# Side-chain preferences of a minibinder against a PIN-family toxin component

The target was a putative toxin component of a toxin-antitoxin system, a PIN-family protein from unclassified Candidatus Omnitrophota. Its sequence may represent one domain of the protein.

Target sequence: MKAAIDTNVIVSGLIKSPSCRKVIRALEKKEFVAVVSPAIISELVGVISRPKFKGAINQEIASKIVYALKSQALLVRPSVKIDAIKADPDDNMFLEAAITAKANVIVSMDKHLLALVTFRNIPIVLPEEFLKRLHRACR

Starting minibinder, 84 residues: SAFEFATDITFAVGLYLIGNNKGAKKDLKELIKSQKNSKMRKAAEKFVEKVKKKLKEIDDDKKYRRAFRKLWKEFEKDLEEIEQ

Backbone model:
């Protein structure tokens, strides 16, 4: 199963969200293939290196996530420009990567992405629904 | 390729910013040195230097993200132009 993961899922899993933490653990266990692009990697790095995480998040855990993505993720170079999300144009990078990689699912907690429900037959789901789909695929 | 180099540099910068340790700093320097294209090496050195100097003192989350994104877009654009 190939999944594009919104940075807010990774951040929430680093802080407190049980379902987002399970997504991170599933990534570390290689239960799915994370889809990334250079833009997505840049966004994640910019988010998790922020000063507000300096005392609130274990830097070693954040480094392990970056390393796991580097070693395991499917890296794509999107050739398509998508302008489906007007309210937050940066969210379109997840659509672009997902289409390019033929991802099975997009995982997000962002209301603008979730409001699409599907994008070109790719479901956009909350972490809990993703984990249910992943459990069925891994059986 | 410029795509692979941009990606490798972005990961290495990420590990450096998160940990800021000798190992991460050394790995970043070695990655840049291993690039045979001198224009790409200079673009990466410029990006890393700006990251070190400009992000260090930004404490506001929005400003930090915007500054990093701007520096990264400049780096990506430089590499695309060199590859052409």
């Amino acid at each position: 199963m190939k999944a594009a993961i919104d940075t807010n899922v990774i951040v929430s899993g680093l802080i407190k969200s049980p379902s987002c933490r399970k997504v991170i653990r599933a990534l570390e266990k290689k239960e799915f293939v994370a889809v990334v692009s250079p833009a997505i990697i840049s966004e994640l790095v910019g988010v998790i290196s922020r000063p507000k995480f300096k005392g609130a998040i274990n830097q070693e855990i954040a480094s392990k996530i970056v390393y796991a993505l580097k070693s395991q993720a499917l890296l794509v170079r999107p050739s398509v420009k998508i302008d489906a999300i007007k309210a937050d144009p940066d969210d379109n990078m997840f659509l672009e990567a997902a289409i390019t990689a033929k991802a099975n699912v997009i995982v997000s907690m962002d209301k603008h992405l979730l409001a699409l429900v599907t994008f070109r037959n790719i479901p956009i789901v909350l972490p809990e629904e993703f984990l249910k789909r992943l459990h069925r695929a891994c059986r | 390729s410029a795509f692979e180099f941009a990606t490798d540099i972005t990961f290495a910068v990420g590990l450096y910013l998160i940990g800021n340790n000798k190992g991460a700093k050394k790995d970043l320097k070695e990655l840049i040195k291993s690039q045979k294209n001198s224009k790409m090496r200079k673009a990466a050195e410029k990006f890393v230097e700006k990251v070190k100097k400009k992000l260090k003192e930004i404490d506001d989350d929005k400003k930090y993200r915007r500054a990093f994104r701007k520096l990264w877009k400049e780096f990506e654009k430089d590499l695309e132009e060199i590859e052409q």

The site was largely helical, covering target residues from P38 to K70, along with L75 to R77 and D90 in loops. Helix 1 of the binder ran from target L75 past I41 and V66 to Q59, while helix 4 followed the stretch from P38 to K52.

All structures and binding outcomes described here came from computation, and none was measured. Each mutant was built on and compared with the reference, meaning the best design up to that point.

## The surface around target S49 and neighboring helices

With L17K in place, the binder was predicted to underperform the reference, which was the starting design. Lysine still lay against target S49, as leucine had, and binder T10 picked up target V45. However, the backbone hydrogen bond from binder I18 to target Q59 disappeared, as did the packing of binder D61 on target K52 and the salt bridge from binder R69 to target E43. A charge with no acidic partner may have unsettled the fit, and leucine was retained.

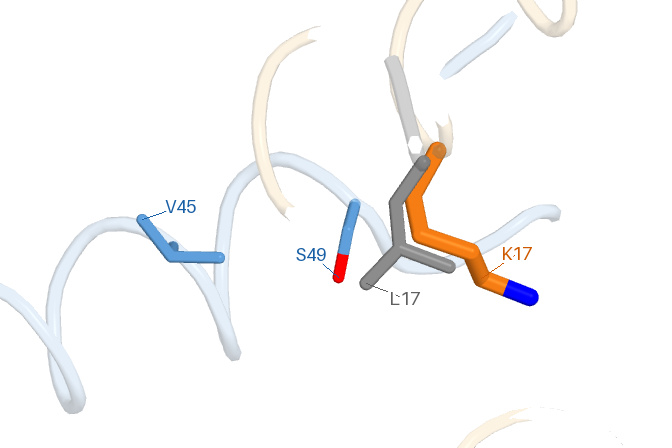
Binder L17K near target V45 and S49, with the old side chain in gray, the new one in orange and target residues in blue. In every panel, a dashed line is a polar contact in that particular model; the text counts only contacts that most of the models share.

With Y64K, predicted binding weakened sharply, and the substitution was discarded. The tyrosine on helix 4 had hydrogen-bonded to both the side chain and the backbone of target S49 while resting against S49, R50 and P51. Lysine only grazed P51. Binder R65 gained packing on target E43, and binder T10 lost target S42. The flexible lysine apparently replaced neither the broad ring surface nor the well-placed hydroxyl.

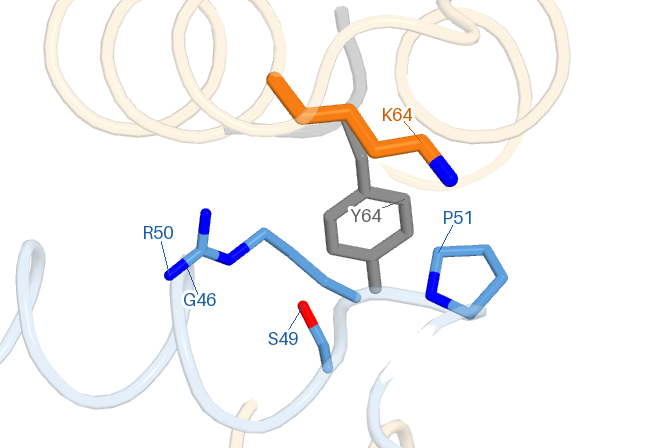
Binder Y64K with target G46, S49, R50 and P51.

When T10V, L15P and R69K were applied together, predicted binding stayed about flat. Valine, similar in shape to threonine, kept the contacts with target I41 and S42. Proline at binder position 15 met target V66 and Y67, where leucine had met S63 and V66. Lysine at position 69 preserved the salt bridge to target D90 but not the one to E43, and binder W72 lost target A39. The individual effects could not be separated and may have offset one another. None of the three was adopted.

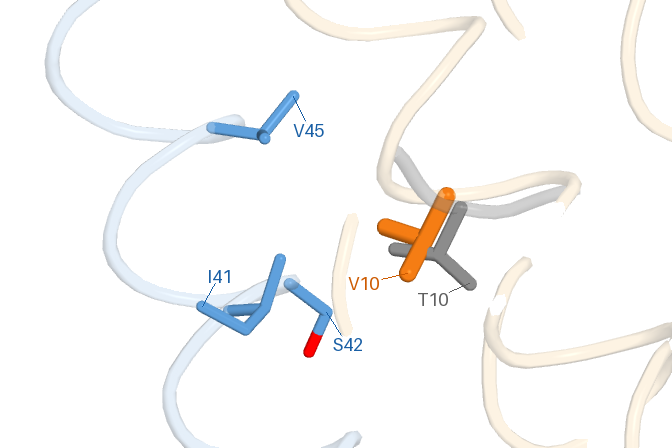
Binder T10V with target I41, S42 and V45.

The binder with Y64R was expected to bind less well than the reference, although the drop was smaller than with lysine. Arginine reproduced the hydrogen bonds to target S49 and the contacts with R50 and P51, but no longer packed on S49. Added contacts from binder R65 to target E43 and binder E80 to target R77 did not make up the difference. The planar guanidinium group seemed a partial stand-in for tyrosine, perhaps limited by its positive charge beside target R50. Tyrosine stayed.

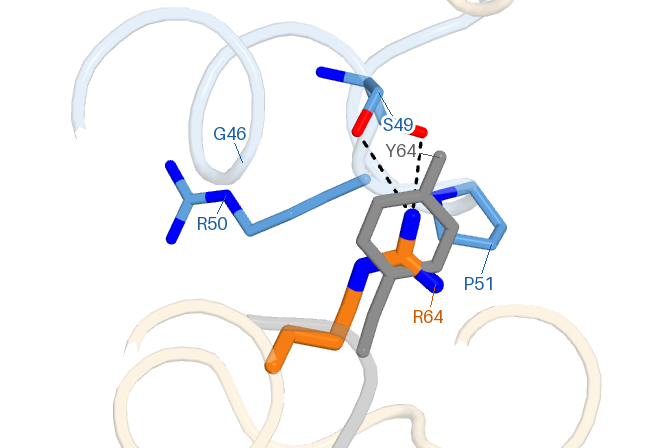
Binder Y64R with target G46, S49, R50 and P51.

## The margins of the site and its charged residues

In models of the complex, the mutant combining F3R, L17Q and D61E bound less favorably than the reference and was set aside. Binder F3 had covered target P38, L75, V76 and R77, whereas arginine reached only R77, bringing like charges together. Glutamine at position 17 still touched target S49. Glutamate at position 61 kept the salt bridge to target K52 and added one to R50, though it stopped packing on K52.

Elsewhere, binder N20 gained a hydrogen bond to target S63, while binder I18 lost its hold on target Q59 and binder T10 lost target S42. Removal of the F3 ring was a plausible cause of the decline, but no mutant tested it alone.

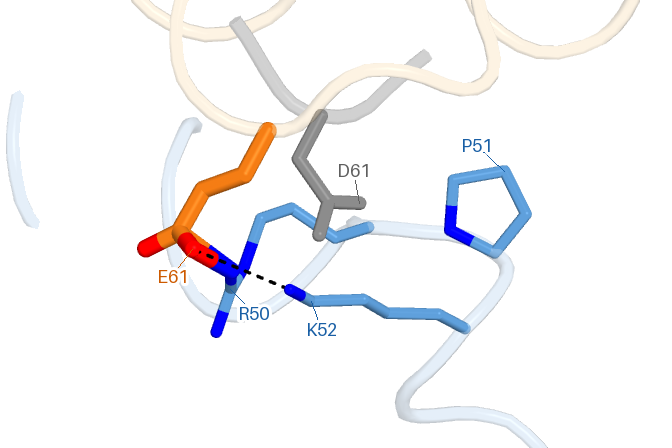
Binder D61E with target R50, P51 and K52.

For L17M, the prediction was essentially unchanged binding. Methionine took over the contact with target S49, binder N20 came against target Q59, and binder E80 paired with target R77. Set beside the lysine result, this suggested that position 17 was comfortable with a nonpolar chain without requiring the exact shape of leucine. With no clear gain, the reference was unchanged.

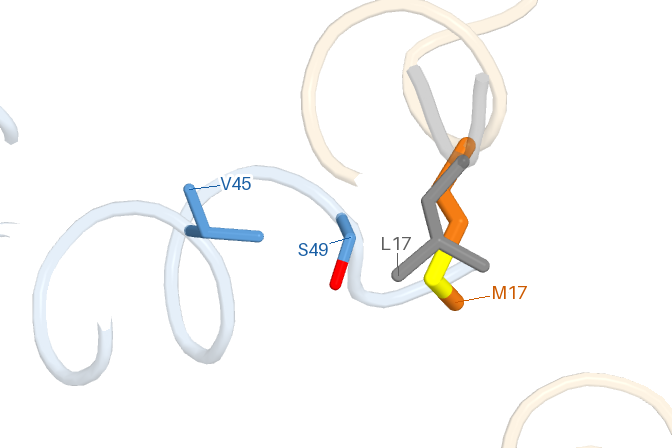
Binder L17M with target V45 and S49.

With R69E in place, the binder appeared in the models to underperform the reference. Arginine had formed salt bridges with target E43 and D90. Glutamate lost both and placed a negative charge near D90. Binder T10 also lost target S42, and a bridge from binder E80 to target R77 did not compensate. This acidic patch probably called for a positive partner, consistent with the tolerance of lysine in the earlier combination. Arginine was kept.

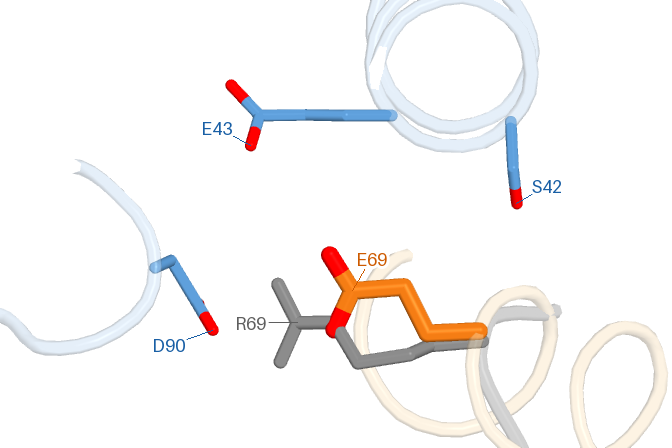
Binder R69E with target S42, E43 and D90.

## Packing along the target helices

With G19L, predicted binding improved. Glycine at this position in helix 1 had made no lasting contact with the target, whereas leucine packed against target S63. The side chain probably filled unused space beside binder I18, and leucine also generally favors a helix more than glycine does. This mutant became the reference.

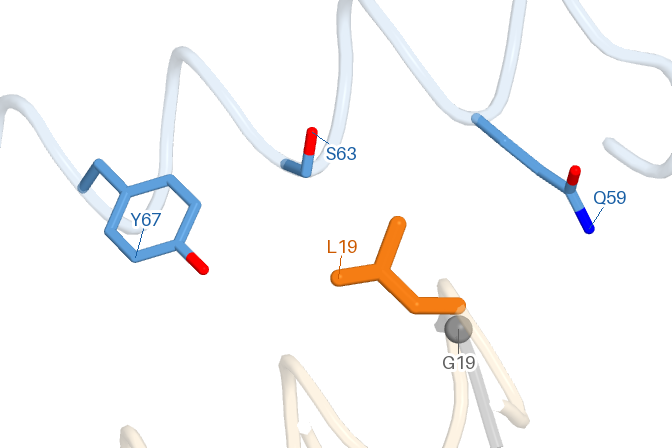
Binder G19L with target Q59, S63 and Y67.

When W72F was applied to the new reference, computed binding went down. Tryptophan had spanned target P38, A39 and S42, but the smaller phenyl ring reached only P38 and S42. Binder R69 gained a contact with S42 without rescuing the result. The full width of the indole seemed useful for covering these small target residues, and tryptophan was retained.

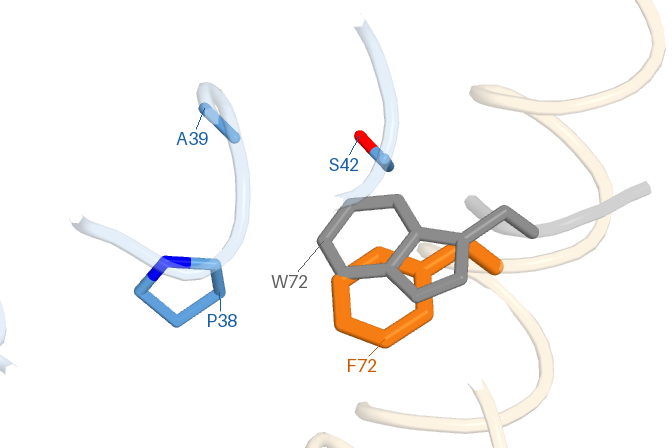
Binder W72F with target P38, A39 and S42.

The binder with F11Y was predicted to outbind the reference. Both rings sat among target I41, V66, L69 and K70, in a largely hydrophobic patch bordered by the lysine. No new hydrogen bond appeared, so the contacts did not explain the gain. Tyrosine was carried forward alongside L19.

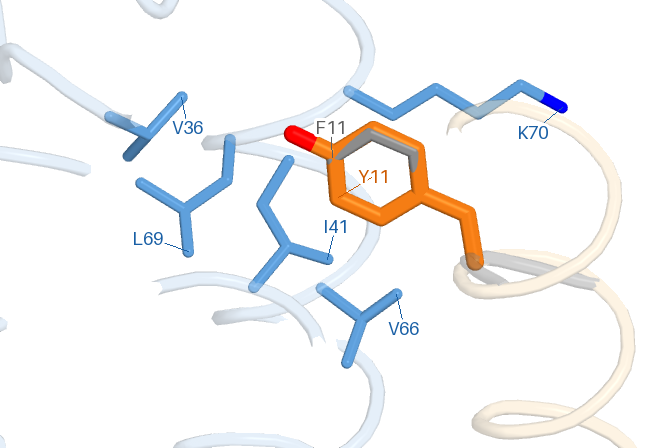
Binder F11Y with target V36, I41, V66, L69 and K70.

In the modelled complex, the Y11T mutant bound far less favorably than the reference. Threonine touched only target K70, leaving I41, V66 and L69 without their partner. Because threonine also has a hydroxyl, that group alone was evidently insufficient. The comparison of phenylalanine, tyrosine and threonine pointed to the bulk and reach of the ring as the main requirement. Y11 remained.

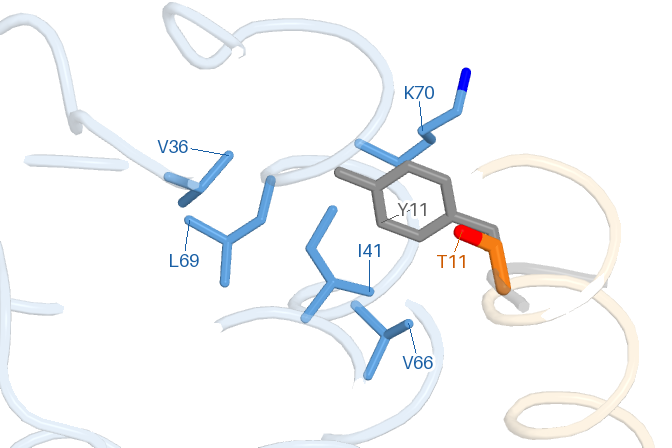
Binder Y11T with target V36, I41, V66, L69 and K70.

## The two ends of helix 1 and the face of helix 4

For E4Y, D8E and R66K together, the predicted result was stronger binding. None of the original residues had engaged the target consistently. Tyrosine at position 4 now packed on target L75, joining binder F3 and T7. Glutamate at position 8, a methylene longer than aspartate, formed a salt bridge with target K70. Binder K66 stayed out of contact. The new packing and charge pair were both reasonable explanations, but neither was isolated. All three substitutions entered the reference.

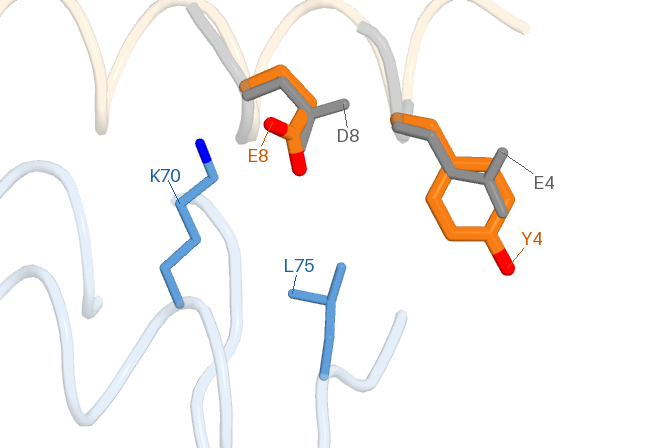
Binder E4Y and D8E with target K70 and L75.

With W72F introduced into this updated background, the binder was again predicted to underperform the reference. The ring kept target P38 and S42 and once more gave up A39, while binder R69 added packing on target S42 and E43. The repeated result supported a preference for the larger ring that persisted after the changes to helix 1. W72 was kept.

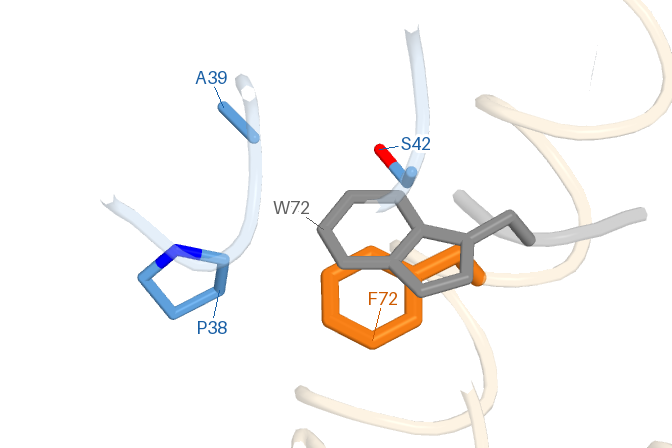
Binder W72F with target P38, A39 and S42.

With N21T, computed binding weakened. This position lay in the binder loop after helix 1, and neither residue made a stable contact with the target. The only contact lost was between binder I18 and target A62. A β-branched residue may have altered the loop and shifted the helix end, although the contacts offered little evidence for a mechanism. Asparagine was retained.

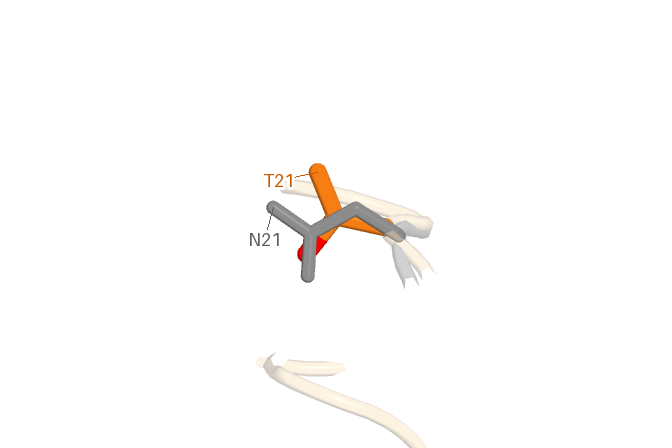
Binder N21T, with no target residue close enough to be drawn.

When N20G, A67T and W72F were combined, predicted binding fell steeply. Binder positions 20 and 67 had no persistent target contact before or after, and phenylalanine again failed to reach target A39. The end of helix 1 also changed its contacts: binder L17 lost target S49, and binder I18 lost its packing and backbone hydrogen bond with target Q59. Binder L19 gained target I48 and A62, and binder R69 packed on target E43.

The decline exceeded that of W72F alone, suggesting a further cost from a more flexible loop, a less helix-friendly threonine, or both. The combination was rejected.

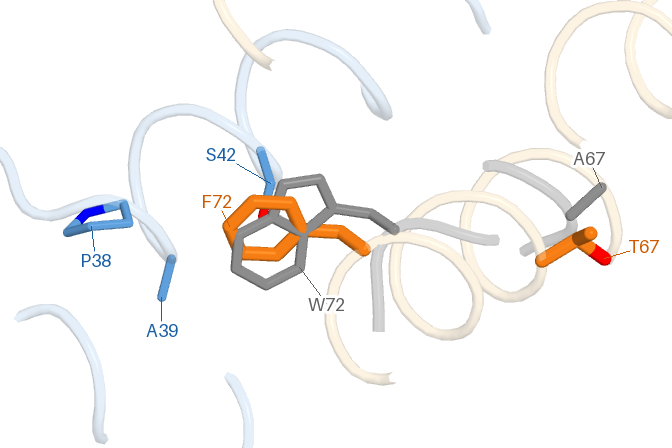
Binder W72F and A67T with target P38, A39 and S42.

## Ring chemistry beside target V66 and P51

The binder with L15Y was expected to bind more weakly than the reference. Leucine had packed on target S63, V66 and Y67. Tyrosine kept these contacts and added a hydrogen bond to the backbone of Y67, so the contacts did not account for the decline. The larger ring may have fitted less comfortably, and leucine stayed.

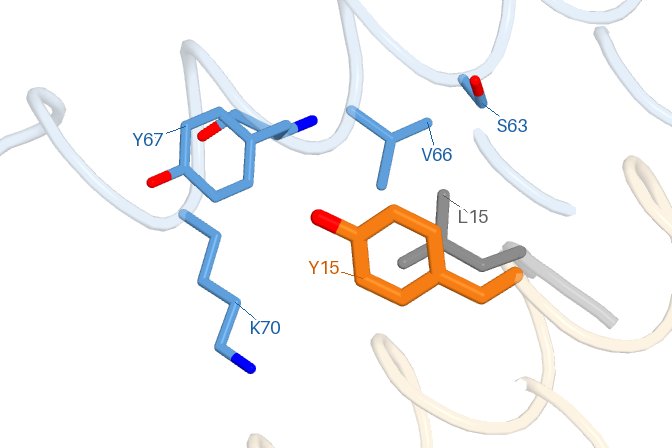
Binder L15Y with target S63, V66, Y67 and K70.

In the computed complex, the Y64F mutant bound less favorably than the reference and was not adopted. Without the hydroxyl, the hydrogen bonds to target S49 vanished, and the ring packed only on R50, having lost S49 and P51. New packing of binder L55 on target P51 and binder R69 on target D90 did not compensate. Phenylalanine supplied a ring without the hydrogen bonds, and arginine the hydrogen bonds without the ring, while lysine supplied neither. The position appeared to need both.

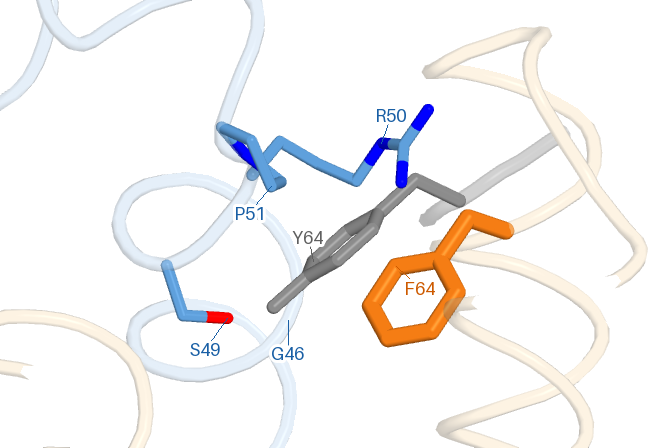
Binder Y64F with target G46, S49, R50 and P51.

## The resulting interface

The best design carried E4Y, D8E, F11Y, G19L and R66K. It was predicted to bind far better than the starting design, and its interface was modelled with confidence.

Final sequence: SAFYFATEITYAVGLYLILNNKGAKKDLKELIKSQKNSKMRKAAEKFVEKVKKKLKEIDDDKKYRKAFRKLWKEFEKDLEEIEQ

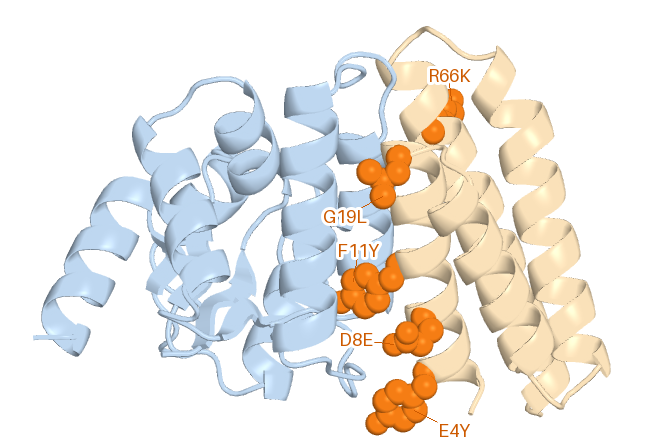
The whole final complex, with the target in pale blue, the binder in pale orange and the side chains that differ from the start as orange spheres.

On helix 1, the predictions favored a large ring at binder position 11, preferably tyrosine, against target I41, V66, L69 and K70. Aliphatic side chains suited the helix end, with leucine at 15 and 19 near target S63 and leucine or methionine at 17 against S49. The best design also had F3 and Y4 over target L75 and E8 paired with K70, although their separate contributions were unresolved.

On helix 4, the predictions favored tyrosine at 64 for packing and hydrogen bonding at target S49 to P51, tryptophan at 72 across P38, A39 and S42, and a positive residue at 69 facing E43 and D90. Binder T7, I18, R65 and F68 also contributed contacts but were never varied.

The models argued against shrinking the rings at binder positions 11 and 72, replacing tyrosine at 64, or introducing lysine at 17, tyrosine at 15 or an acid at 69. They also favored leaving the loop after helix 1 intact, even though it made no lasting contact with the target in the best design.